Scientist: The target is a VOC domain-containing protein: MKTNIQYTFHHFGIPLQDGAQEGVFSASAGMYTTDNPGKFRVQWHRFTDDSPLHPLLKTVPHVAFKVDDLQQAIEGEEVILGPYEPVDDYFVAVINDAGVPIELIQTGLSDEELWARARSGQGSLYRDAQA

The starting binder is a nanobody: QVQLVESGGGLVQAGGSLRLSCTASGRTSNLRTMAWFRQAPGKEREFLATVSLRTGITYYMDSVKGRFTISRDKGKNTVYLQMDSLKPEDTAVYYCTAWRYGSIVPDYWGQGTQVTVSS

How does it sit, numbering each chain sequentially rather than by an antibody scheme?

Colleague: The structures and outcomes here are all computed, not measured. The nanobody's framework and CDR loops cover the target loop from Leu81 to Asp88. CDR3 also reaches target Ser28 and Pro52, while framework residues meet target Gln71 and Glu75.

Scientist: What happens with S103F?

Colleague: Ser103 in CDR3 only grazes target Ser28, Tyr84 and Pro86. The mutant scores far below the starting design. It has no reliable pose, so crowding by the ring is only a guess.

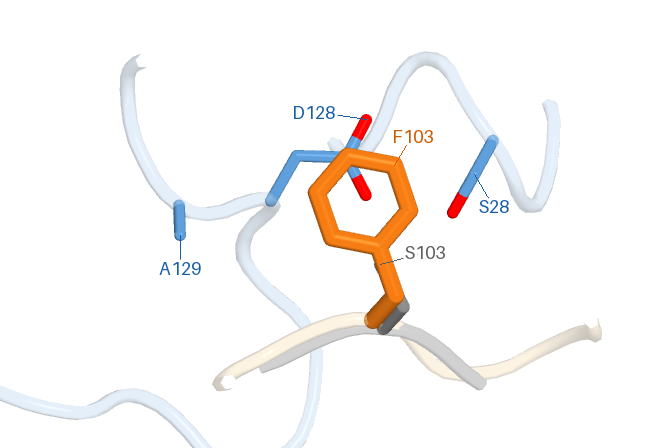
S103F near Ser28, Asp128 and Ala129, with the old side chain gray, the new one orange and target residues blue. Only one of the repeated predictions is pictured each time, with dashes for its possible hydrogen bonds; the text counts only contacts that most of the models share.

Scientist: And L53V?

Colleague: The binder's Leu53, in CDR2, has no lasting target contact. The modelled interface improves, making this the best design so far. Valine makes no lasting contact either, but binder Thr33 now rests against target Tyr84, suggesting an indirect effect.

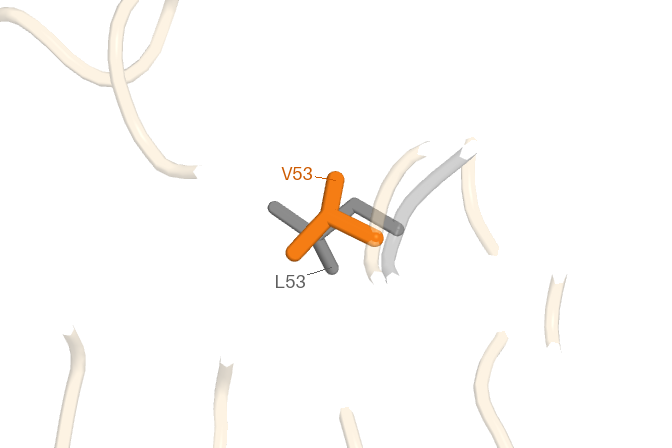
L53V, with no target residue close enough to draw.

Scientist: What does adding I104P do?

Colleague: Ile104 in CDR3 lies against target Ala29, Tyr84 and Tyr126, and its backbone hydrogen-bonds to Ser28. This step scores above the best design so far and is kept. Proline nestles among target Ser28, Ala29, Leu53, Leu81 and Tyr84. Binder Thr50 gains a hydrogen bond to target Pro83's backbone, and binder Arg100 gains one to Ser28. The ring may stiffen CDR3 while fitting this largely nonpolar patch.

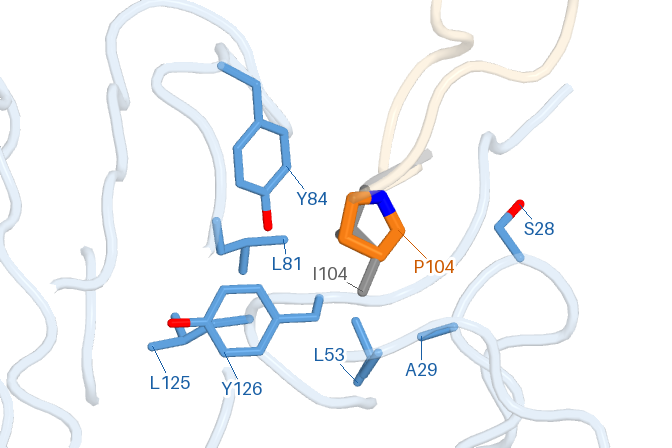
I104P among target Ser28, Ala29, Leu53, Leu81 and Tyr84.

Scientist: How about I57V+W99L?

Colleague: Ile57 in CDR2 touches target Phe91, and Trp99 in CDR3 touches target Tyr84. The modelled interface deteriorates. Both replacements keep their partners, but binder Thr50 loses its hydrogen bond. Smaller side chains may cover these rings less well, though neither mutation can be singled out.

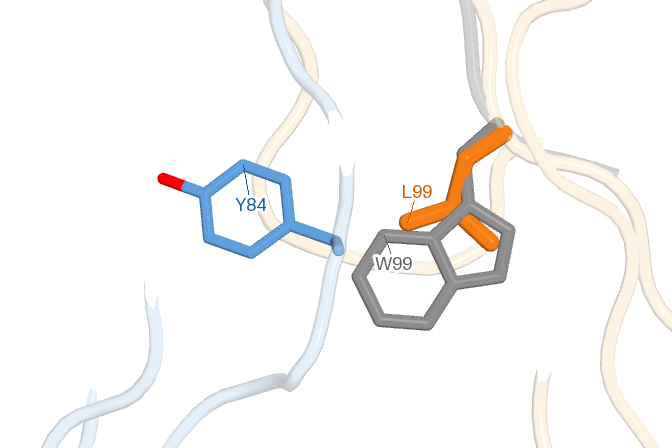
W99L beside target Tyr84.

Scientist: And R54Y+R100Y?

Colleague: Arg54 in CDR2 forms salt bridges with target Glu85 and Asp88, while Arg100 in CDR3 bonds to target Ser28. The pair scores far below the best design so far. Neither tyrosine holds a contact. Binder Thr33 loses Tyr84 and a hydrogen bond to Glu85's backbone, and Thr50's bond goes too. Removing positive charge beside an acidic loop probably contributes.

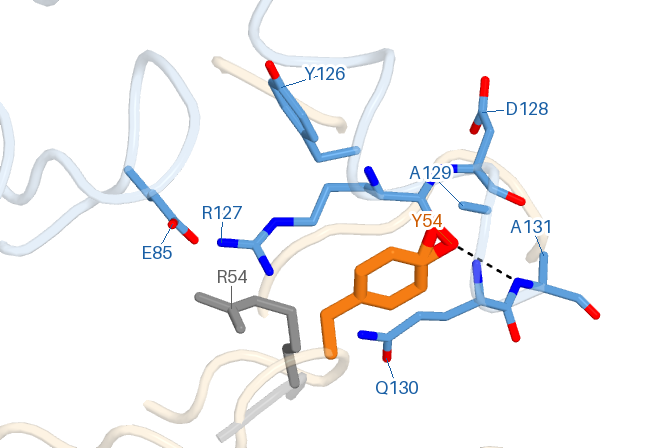
R54Y with target Glu85 and Tyr126 through Ala131.

Scientist: What about R32N?

Colleague: Arg32 in CDR1 forms a salt bridge with target Asp88. The modelled interface deteriorates. Asparagine bonds to target Glu85's backbone, and binder Lys65 picks up target Glu75, but the same Thr33 and Thr50 contacts vanish. A neutral hydrogen bond seems a poor substitute for the charge pair.

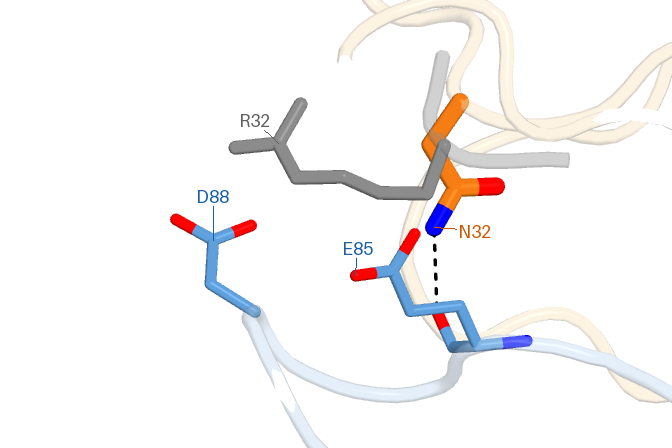
R32N near target Glu85 and Asp88.

Scientist: What comes of R54L+G102V?

Colleague: Binder Arg54 pairs with target Glu85 and Asp88, and Gly102 in CDR3 bonds backbone to backbone with target Pro86. This step scores far below the best design so far. No dependable pose emerges, so lost charge and added bulk both remain possible causes.

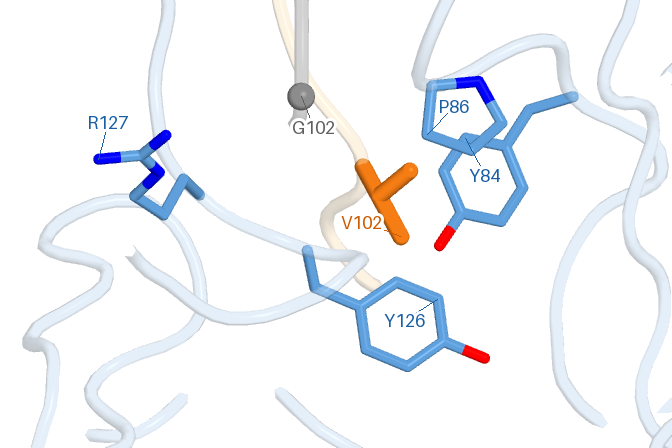
G102V laid onto the earlier design's pose, near target Tyr84, Pro86, Tyr126 and Arg127.

Scientist: And W99L+G102Y?

Colleague: Binder Trp99 meets target Tyr84, and Gly102 has its bond to Pro86. The modelled interface deteriorates sharply. Both contacts survive, and tyrosine adds target Val87 and Arg127, though binder Arg100 loses Ser28. The contacts hardly explain so large a drop. CDR3 may need glycine's flexibility, tryptophan's breadth, or both.

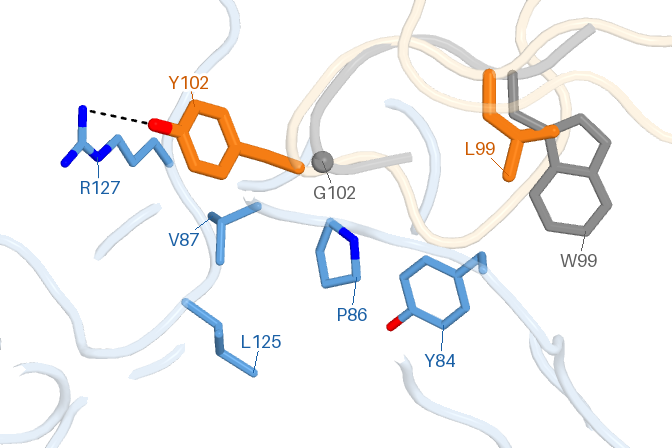
W99L+G102Y with target Tyr84, Pro86, Val87 and Arg127.

Scientist: What does S52T do?

Colleague: Ser52 in CDR2 hydrogen-bonds to target Glu85 and touches Phe91. The mutant scores below the best design so far. Threonine touches both without that bond, and binder Thr50's bond also disappears. The extra methyl may crowd a tight spot.

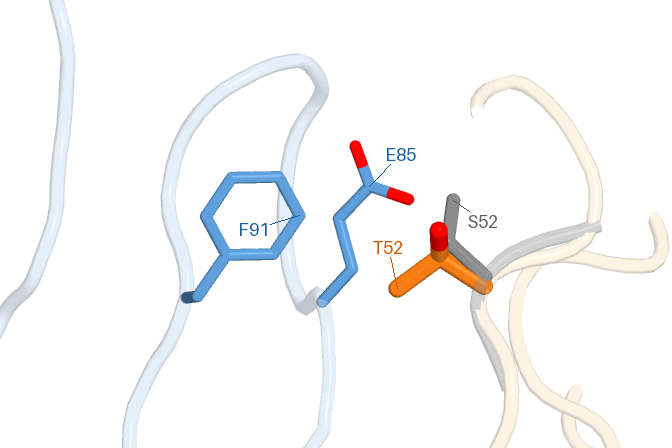
S52T beside target Glu85 and Phe91.

Scientist: And R32N+V105I?

Colleague: Binder Arg32 pairs with target Asp88, and Val105 in CDR3 rests on target Pro52. The modelled interface deteriorates. Isoleucine keeps Pro52, while asparagine again bonds to Glu85's backbone, with the same Thr33 and Thr50 losses. This resembles R32N alone, so isoleucine's own effect is unclear.

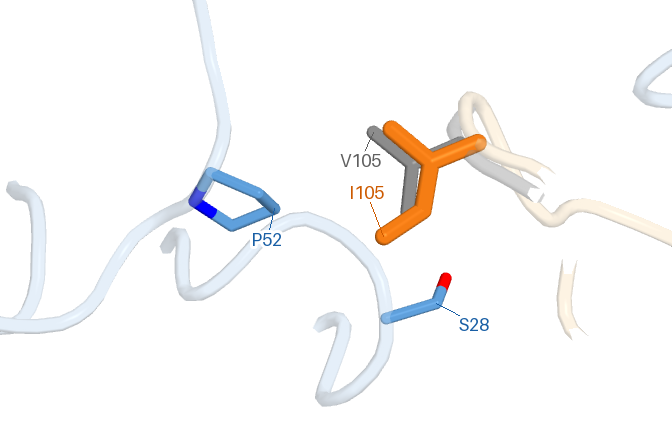
V105I near target Ser28 and Pro52.

Scientist: What about R54Y by itself?

Colleague: It replaces the arginine bridging target Glu85 and Asp88, and scores far below the best design so far. Tyrosine finds no stable partner, and those Thr33 and Thr50 contacts go again. This mutation alone suffices for a large loss, probably because a neutral ring cannot replace the charge pairing.

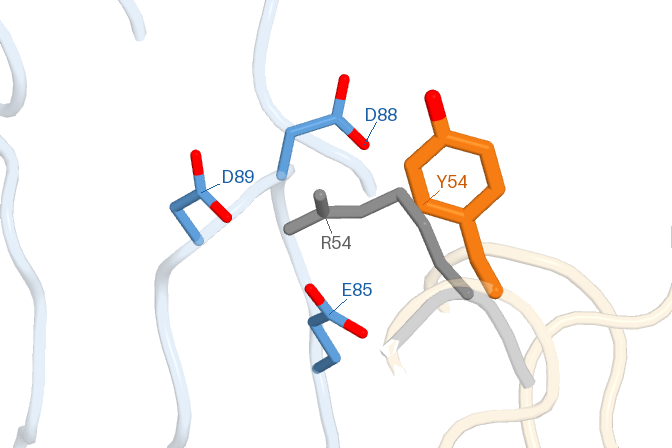
R54Y near target Glu85, Asp88 and Asp89.

Scientist: And S103I?

Colleague: Binder Ser103 lightly brushes target Ser28 and Tyr84. The modelled interface deteriorates greatly, leaving no trustworthy pose. Together with phenylalanine's result, this suggests that the position cannot accommodate a large nonpolar side chain.

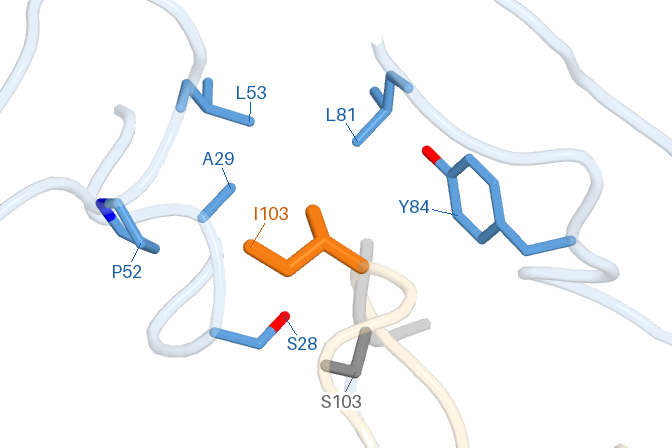
S103I with target Ser28, Ala29, Pro52, Leu53, Leu81 and Tyr84.

Scientist: How does S52G+Y101R fare?

Colleague: Binder Ser52 bonds to target Glu85 and touches Phe91, while Tyr101 in CDR3 lies against target Val87 and Asp128. The pair scores above the best design so far, and both mutations carry forward. Gly52 only skims serine's partners. Arg101 keeps Val87 and adds target Ala129, including a bond between their backbones. Binder Asn30 reaches target Ala129 and Gln130, and binder Thr55 bonds to Glu85 as Arg54 loses that salt bridge. Glycine may make room while arginine engages the target's tail, but their contributions cannot be separated.

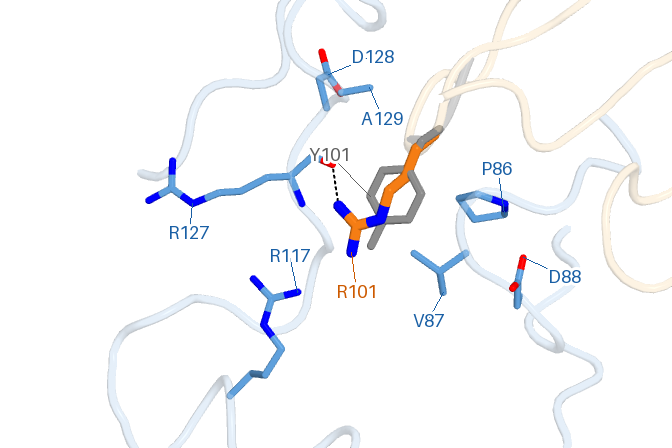
Y101R with target Pro86, Val87, Asp88, Asp128 and Ala129.

Scientist: Then G52K?

Colleague: Binder Gly52 scarcely meets target Glu85 and Phe91. This step scores far below the best design so far and yields no reliable pose. Despite the nearby acid, lysine is probably too large.

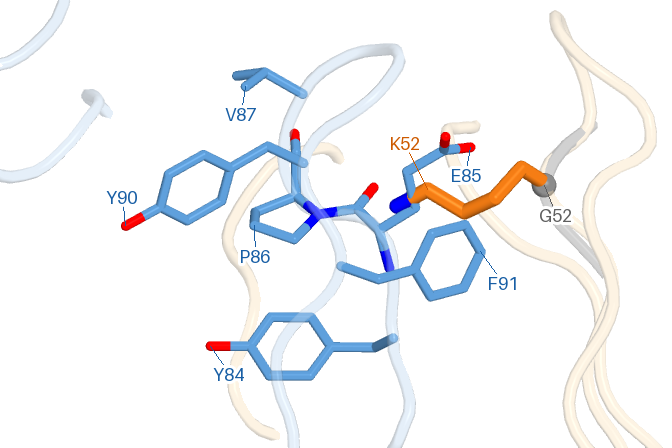
G52K laid onto the earlier design's pose, near target Tyr84, Glu85 and Phe91.

Scientist: What about Y59S?

Colleague: Tyr59 in CDR2 contacts target Leu70, Gln71, Pro83 and Phe91, and hydrogen-bonds to Gln106. The modelled interface deteriorates severely, and the binder's placement becomes uncertain. Serine keeps a hydroxyl but presumably lacks the reach and surface to span that patch.

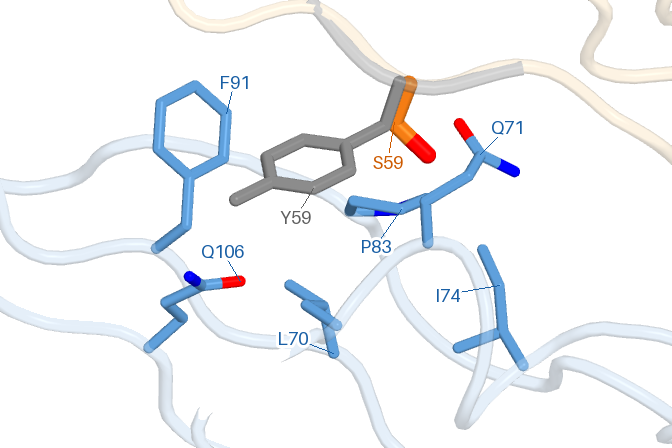
Y59S laid onto the earlier design's pose, near target Leu70, Gln71, Pro83, Phe91 and Gln106.

Scientist: And P104T?

Colleague: Binder Pro104 sits against target Ala29, Leu53, Leu81 and Tyr84. The mutant scores far below the best design so far. Threonine keeps Leu81 and Tyr84 and makes a backbone bond to target Ser28, but binder Asn30 releases the tail and Thr50 loses its bond. Proline's shape and rigidity seem to matter more than that backbone bond.

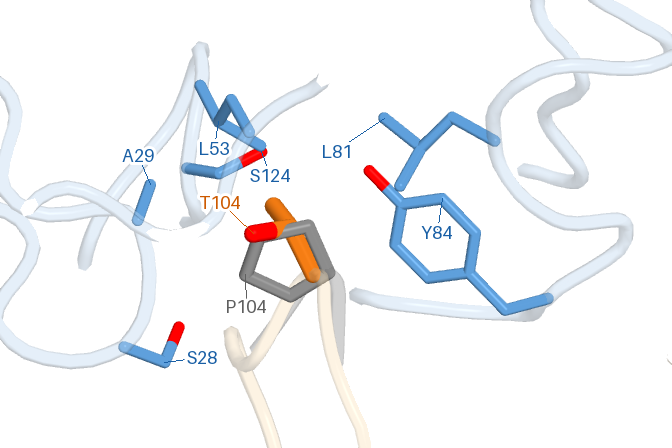
P104T among target Ser28, Ala29, Leu53, Leu81 and Tyr84.

Scientist: Which design is best overall?

Colleague: S52G+L53V+Y101R+I104P scores far above the start, with a confidently predicted interface. Its sequence is: QVQLVESGGGLVQAGGSLRLSCTASGRTSNLRTMAWFRQAPGKEREFLATVGVRTGITYYMDSVKGRFTISRDKGKNTVYLQMDSLKPEDTAVYYCTAWRRGSPVPDYWGQGTQVTVSS

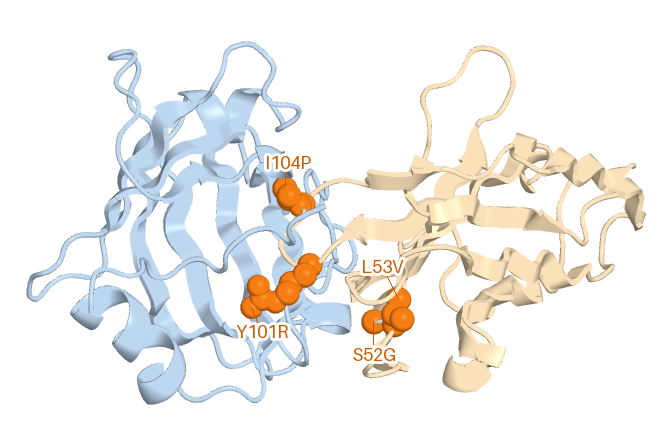
The final complex, with the target pale blue, the binder pale orange and the mutated side chains as orange spheres.

Scientist: So what does this target want from a binder?

Colleague: The predictions favor arginines at binder positions 32 and 54 facing target Asp88, tyrosine at 59 across target Pro83 and Phe91, and proline at 104 in the nonpolar patch by target Tyr84. Valine at binder 53 appears to help indirectly. From paired mutations only, they also favor glycine at 52 with arginine at 101, and retaining binder Trp99 and Gly102. They disfavor bulk at binder 52 or 103, removing the charge at 32 or 54, and small polar replacements at 59 or 104.